The target is RNA 2',3'-cyclic phosphodiesterase from Thermoprotei.

Target sequence: MSRENLRVFVAIDISDPNVLDRLSRIRDLLLESKADLKPVATENMHITLRFIGETPIHLVNNICDDLGNIEFESFKIRIKGVGVFPNIARPRVIWAGVSQGVENLSKLHDIVEKILRKHGIPPQREKFIPHITLARVKSGRNISRLVKIIESIADTDFGEAVVDKIVLKRSILTPSGPIYRDICEAKARE

Starting minibinder sequence: NEILELIKNKDFEGLKKELDAMGLGTDQAYIRVYRIMKESGASEEEAFKAMDAFYKEIDYQDDAY

Predicted structure:
């Protein structure tokens, strides 16, 4: 009888305190440009493994059951570099990159894809490219100052983090930005 | 190309629905719009404007809730 949908995605939270501190400092440096930015809150920093979208609650529960059965070994990633979409001349999304551990992240992405396909969700058509969004640009205000800052921090090394948990998250959109709530998780074996 | 027609008609709700069905999160969806425009022969400026129009319309709506 439920007709409610949840907007959901599968993610890896960034919880290493040193990495989070460095990500937050670089995000905050971007704000000093006085560009019109929507920053990502520190508690929301994550790598999206698979965005799913509006999903009926019964299907969310079934996906969660299968996610709970995932078996994987923890692994390290290196978070390094600052990039921009679509390009530096017209920045709209500013992100931190992953320089090591991409293959292991891709394996997790593929495991999630298999689970979702079992439940009738078609596979992602685009290549999986892991990243951590720091801020989004809302207008052309002070773009020149923003670009100068981005160029000065392009090679930042944010450090290493351990991936030991996958989370299904609900995105709740509010006037002040999205709120993420954890629905269920899969923990690495150890 | 179904996605290209949605872009040209500025059918942002339809475009969001199709890109969500492709499994693209917000950031990848905006890049896909840009890429489709470039592949269709659009100039750099035209592709950016299409992406930016979608970004402003959909991203602000999502963030405003």
């Amino acid at each position: 009888m439920s007709r409610e949908n949840l907007r959901v995605f599968v993610a890896i939270d960034i919880s290493d305190p040193n990495v989070l501190d460095r990500l937050s400092r670089i995000r905050d440096l971007l704000l000093e440009s006085k560009a019109d930015l929507k920053p990502v809150a520190t508690e929301n920093m994550h790598i999206t493994l698979r965005f799913i979208g509006e999903t009926p609650i019964h299907l969310v529960n079934n996906i969660c059951d299968d996610l709970g059965n995932i078996e994987f070994e923890s692994f390290k990633i290196r978070i390094k570099g600052v990039g921009v979409f679509p390009n530096i001349a017209r920045p709209r999304v500013i992100w931190a990159g992953v320089s090591q551990g991409v293959e292991n992240l891709s394996k997790l992405h593929d495991i999630v894809e298999k689970i979702l396909r079992k439940h009738g969700i078609p596979p992602q058509r685009e290549k999986f490219i892991p990243h951590i969004t720091l801020a989004r640009v809302k207008s052309g205000r002070n773009i020149s100052r923003l670009v100068k800052i981005i160029e000065s921090i392009a090679d930042t090394d944010f450090g290493e983090a351990v991936v030991d948990k996958i989370v299904l998250k609900r995105s709740i959109l509010t006037p002040s930005g999205p709120i993420y709530r954890d629905i269920c998780e899969a923990k690495a074996r150890e | 190309n179904e996605i290209l027609e949605l872009i040209k008609n500025k059918d942002f709700e339809g475009l969001k629905k199709e890109l969500d069905a492709m499994g693209l999160g917000t950031d990848q969806a905006y890049i896909r719009v840009y890429r489709i425009m470039k592949e269709s022969g659009a100039s750099e400026e035209e592709a950016f404007k299409a992406m930016d129009a979608f970004y402003k319309e959909i991203d602000y709506q999502d963030d405003a809730y």

All structures and binding outcomes here are computed predictions, not measurements.

Would you expect I31V to loosen the binder's modelled hold on the target? No, the predicted hold is about the same. In the binder's third helix, Ile31 rests against target Phe85, and the smaller valine still reaches that ring, which may be all the spot requires. Elsewhere, binder Tyr55 loses target Arg92 and binder Tyr65 loses target Leu173. The parent sequence, meaning the best design so far, keeps isoleucine.

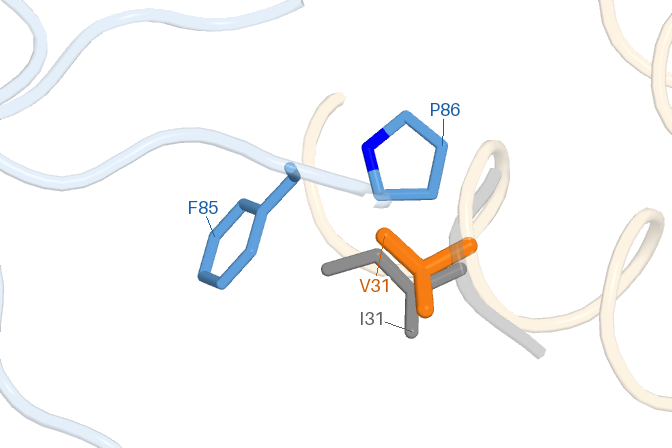
I31V beside target Phe85 and Pro86, with the old side chain gray, the new one orange and target residues blue. Each close-up shows one of several predicted models, with close polar atoms joined by dashes; the discussion ignores those that don't recur across predictions.

How does Y60F alter the way the binder recognises the target? Predicted recognition is essentially unchanged. Tyr60, in the binder's tail loop, has no steady partner, whereas phenylalanine lies against target Lys138 and hydrogen-bonds through its backbone to Lys38. Binder Asp63 also gains a salt bridge to target Arg136, but Tyr65 leaves target Leu173. The new contacts bring no net benefit, and Tyr60 stays.

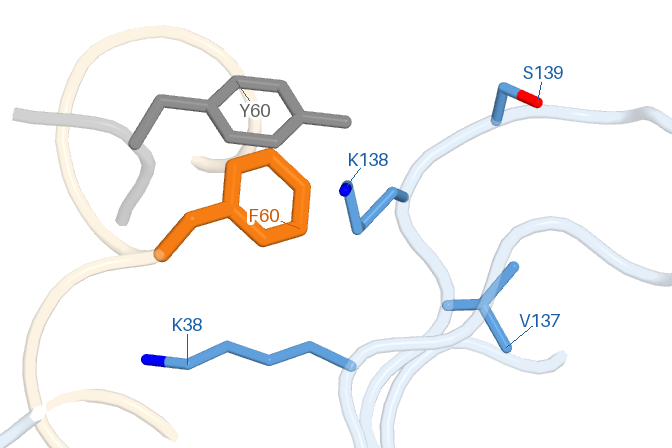
Y60F with target Lys38, Val137 and Lys138.

Does D63N weaken or strengthen the computed grip? Neither, to any clear degree. Aspartate and asparagine at this tail position both merely brush target Lys38 and Pro175, so the charge seems to do little in this pose. The change is not kept.

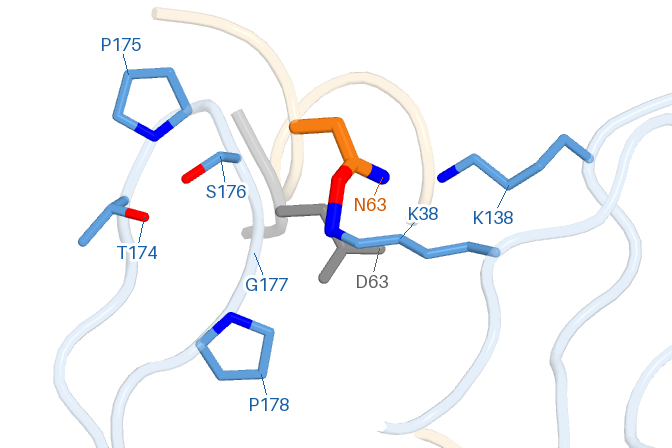
D63N with target Lys38 and Pro175.

Would M22L strengthen the binder's grip? No, it is predicted to weaken it. Met22, in the second helix, lies against target Arg125, and their backbones share a hydrogen bond. With leucine, no reliable pose emerges. A branched side chain may fit less easily here, though there are no contacts to confirm it. The parent sequence stands.

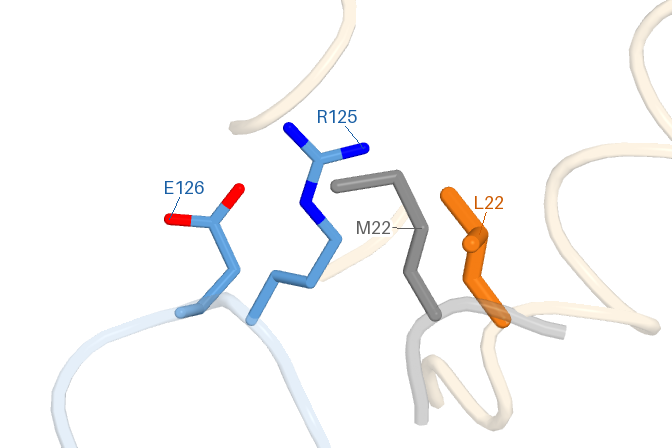
M22L with target Arg125 and Glu126.

Does K16Y leave the predicted affinity intact? No, it drops. Lys16, also in the second helix, sits near target Arg7, so removing its positive charge might seem helpful. Yet the tyrosine variant cannot be placed on the target with confidence, and the contacts do not say why. Lys16 stays.

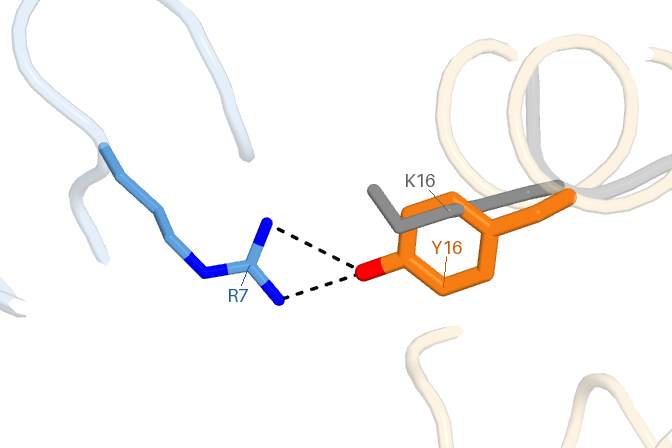
K16Y with target Arg7.

Is modelled binding worse or better with Y55F? Most likely neither. Tyr55, in the fourth helix, packs against target Arg92 and Val137 and hydrogen-bonds to the Val137 backbone. Phenylalanine, lacking the hydroxyl, settles against Arg136 instead, while binder Glu45 loses its salt bridge to target Arg90. The hydroxyl appears dispensable, but removing it earns nothing, so tyrosine remains.

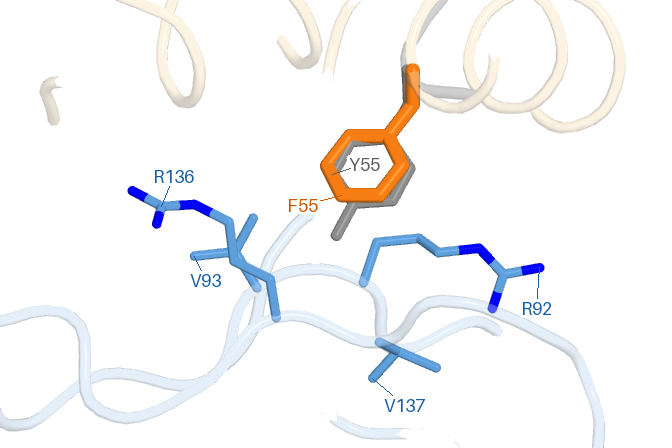
Y55F with target Arg92, Arg136 and Val137.

Would you expect Y65Q to loosen the hold? No, the prediction is that it tightens. Tyr65, the binder's last residue, rests on target Leu173. With glutamine the pose shifts, and the tail's tip grazes a different site around target His46, Thr48, His131, Thr133 and Arg136. Binder Tyr60 takes over Leu173, while Tyr55 leaves target Arg92 and Val137. Since glutamine touches so lightly, the gain may come from the rearrangement. This becomes the parent sequence.

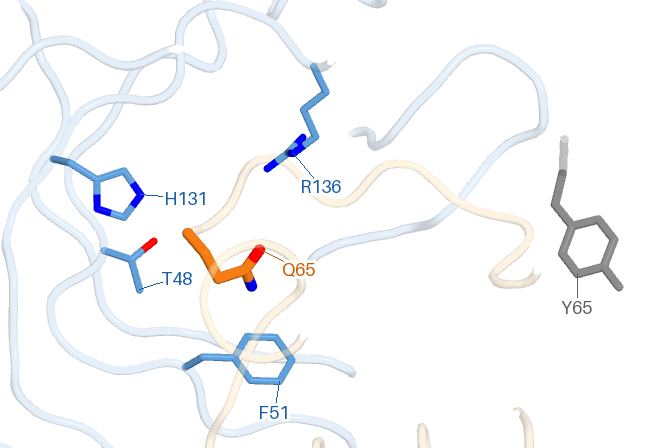
Y65Q with target Thr48, His131 and Arg136, the old binder laid onto the new pose.

How does Q28R alter recognition? In the prediction, hardly at all. Gln28, in the third helix, only skims target Gln124 and Lys127. The longer, positive arginine reaches Phe85 and Ile129, forms a salt bridge with Glu126 and hydrogen-bonds to the Lys127 backbone. However, binder Arg32, Tyr34 and Tyr60 lose their packing on target Glu126, Pro86 and Leu173 respectively, which may cancel the gain. Gln28 stays.

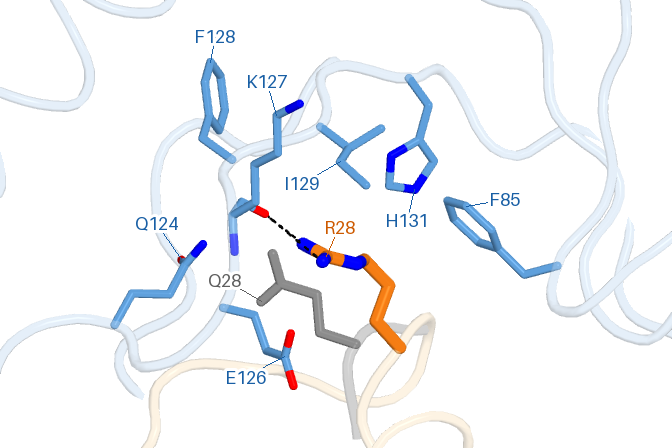
Q28R with target Phe85, Glu126, Lys127 and Ile129.

Does M22Q weaken or strengthen the grip? It is predicted to strengthen it. Glutamine keeps methionine's packing and backbone hydrogen bond with target Arg125, so the contacts do not explain the gain. Given leucine's result, a flexible side chain without early branching may suit this spot, and a polar tip may sit better beside arginine. Gln22 joins Gln65 in the parent sequence.

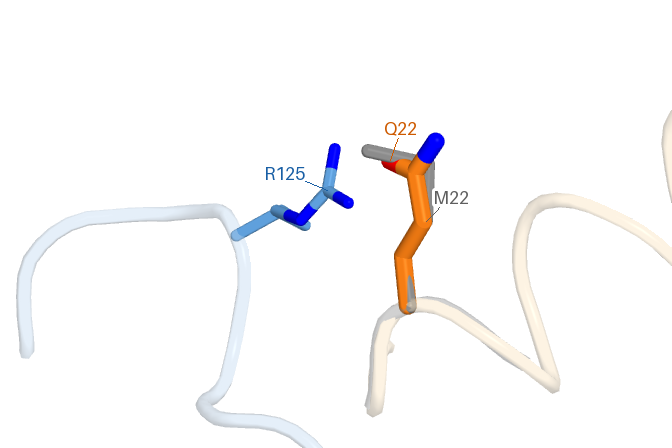
M22Q with target Arg125.

Would Q65Y strengthen the grip? No, the computed grip weakens. In the current parent sequence, Gln65 packs against target His131, whereas the restored tyrosine only grazes Lys38. This agrees with the earlier round at this position and suggests that the tail's tip is better placed near His131. Glutamine is retained.

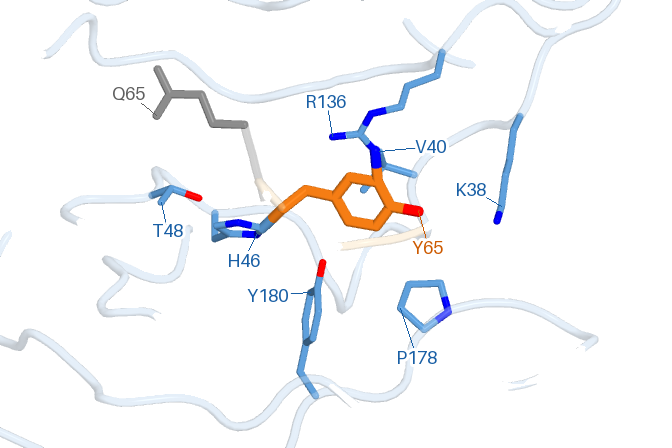
Q65Y with target Lys38, Thr48 and Arg136, the old binder laid onto the new pose.

Does Q65R leave affinity intact? Yes, predicted affinity is about the same, although the pose shifts. Arginine trades target His131 for Phe51 and comes near the like-charged Arg7. The binder's loop from Gly23 to Thr26 gains contacts with target Gln124 and Arg125, while binder Asp20 loses its salt bridge to target Arg7. Gains and losses seem to balance, and the parent sequence stands.

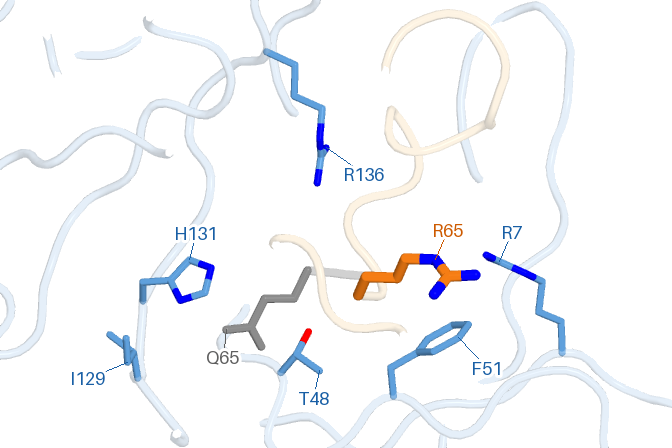
Q65R with target Arg7, Phe51 and His131.

Is binding worse or better with L24R? Far worse, by prediction. Leu24, in the loop between the second and third helices, nestles against target Gln124 and Glu126. Arginine might be expected to pair with that glutamate, but no dependable pose is found. Lost nonpolar packing or repulsion from target Arg125 could be responsible. Leu24 stays.

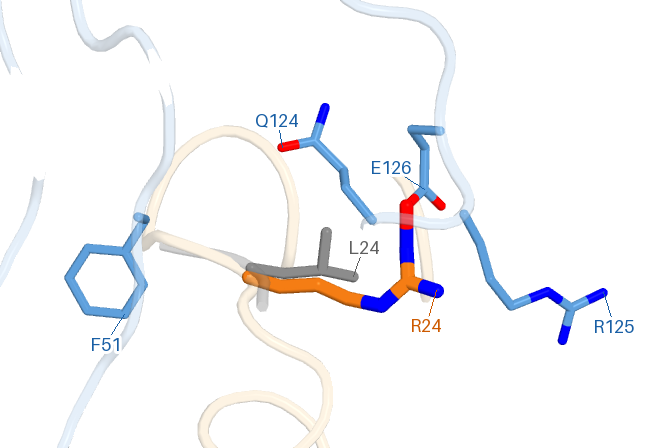
L24R with target Gln124, Arg125 and Glu126.

Would you expect Q65W to loosen the hold? No, the predicted hold tightens greatly. Where glutamine packs only on target His131, tryptophan spans Phe85, Val93 and His131, and its backbone hydrogen-bonds to His131 and Thr133. Its broad double ring plausibly fills this partly nonpolar site. Aromatic character alone seems insufficient, since tyrosine settles elsewhere.

The binder's loop after the second helix also resettles: the Gly23 and Gly25 backbones hydrogen-bond to target Gln124 and Arg7 respectively, and Thr26 meets target Phe51. Binder Lys16 and Asp20 leave target Arg7, and Gln22 gives up its backbone bond to target Arg125. Trp65 enters the parent sequence.

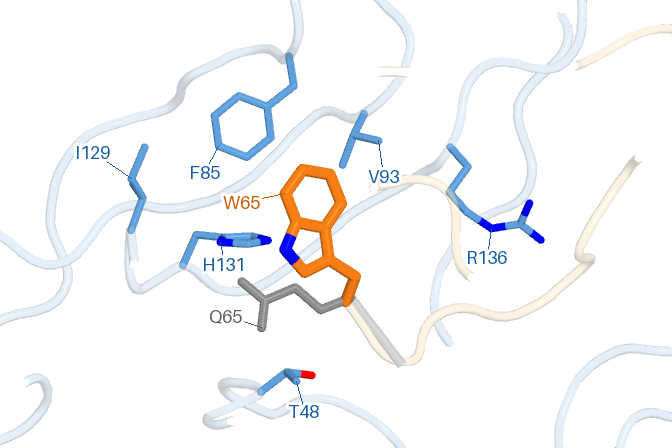
Q65W with target Phe85, Val93 and His131.

How does A64I alter recognition? Predicted recognition worsens sharply. Ala64, in the tail, tucks against target Phe9 and Phe51 while its backbone hydrogen-bonds to Thr48 and Tyr180. Isoleucine still touches both rings and adds Arg7 and Ser171, but those hydrogen bonds vanish and the pose shifts. Binder Gly23 and Leu24 also lose target Gln124, and Gly25 loses target Arg7. The extra bulk probably keeps the tail from seating, so alanine stays.

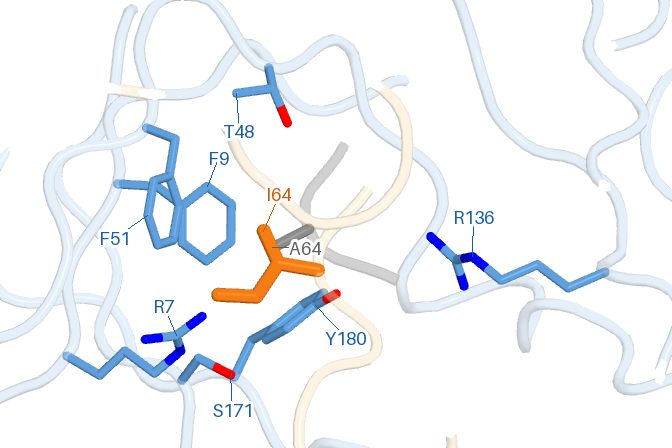
A64I with target Phe9, Thr48, Phe51 and Tyr180.

Does Q28H weaken or strengthen the grip? It weakens the modelled grip severely. Binder Gln28 only brushes target Gln124 and Glu126, and histidine is similarly distant from Glu126, Lys127 and His131, so local contacts explain little. The binder's Gly23 to Gly25 stretch again loses target Gln124 and Arg7, and Lys16 returns beside that arginine. Perhaps the rigid ring disturbs the neighbouring loop. Gln28 is retained.

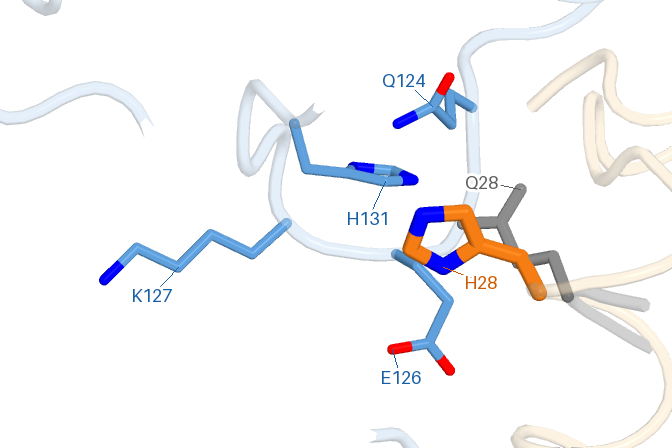
Q28H with target Gln124, Glu126, Lys127 and His131.

Would D63G strengthen the grip? No, the predicted grip is far weaker. Binder Asp63 now packs against target Val40 and Pro178, forms a salt bridge with Arg136 and hydrogen-bonds through its backbone to Tyr180. Glycine only skims Lys38 and Pro178, the pose shifts, and the same Gly23 to Gly25 contacts disappear. Asparagine was tolerated while this position hung loose, but the seated tail probably depends on the side chain that glycine lacks. Asp63 stays.

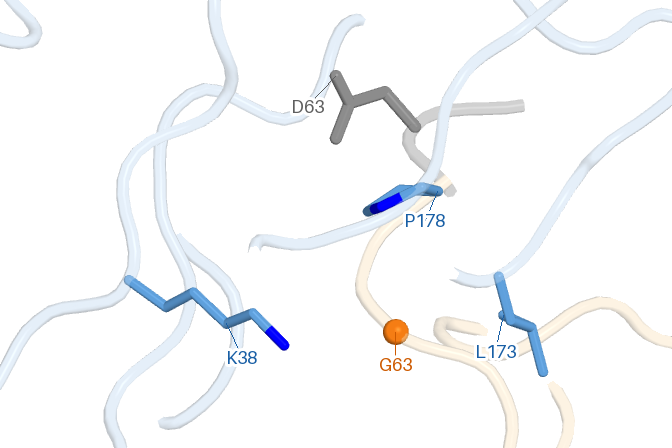
D63G with target Lys38, Leu173 and Pro178, the old binder laid onto the new pose.

The best design overall carries M22Q and Y65W, the latter reached by way of glutamine. It has a confidently modelled interface and is predicted to bind far better than the start.

Final sequence: NEILELIKNKDFEGLKKELDAQGLGTDQAYIRVYRIMKESGASEEEAFKAMDAFYKEIDYQDDAW

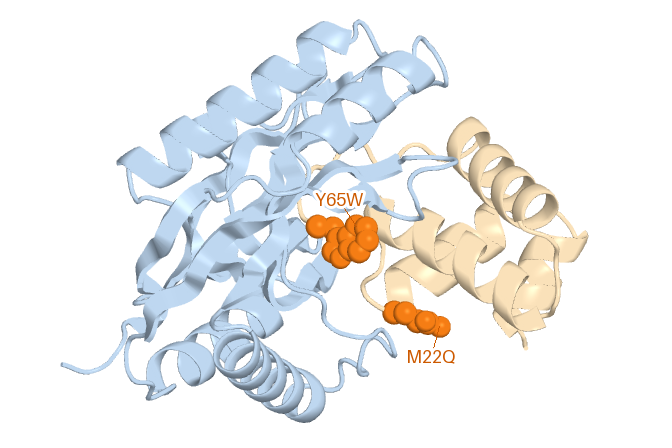
The final complex, with the target pale blue, the binder pale orange and side chains that differ from the start as orange spheres.

For this target, the predictions favor a closely seated binder tail: tryptophan at 65 against target Phe85, Val93 and His131, a small alanine at 64 beside target Phe9 and Phe51, and aspartate at 63 paired with target Arg136. They also favor leucine at 24 against target Gln124, and glutamine at 22 and 28. Isoleucine or valine at 31 serves against target Phe85, and tyrosine or phenylalanine at 55, though both were compared only in the starting pose.

In the final model, acidic binder residues 27, 45, 52, 59 and 62 meet the target's Arg7, Arg90, Arg92, Arg136 and Lys138, while binder Arg32 and Arg35 pair with target Glu126. No round changes these positions, so their individual worth is unknown. The predictions argue against isoleucine at 64, glycine at 63, arginine at 24, histidine at 28, leucine at 22 and tyrosine at 16 or 65, and against trusting added contacts without checking what is lost elsewhere.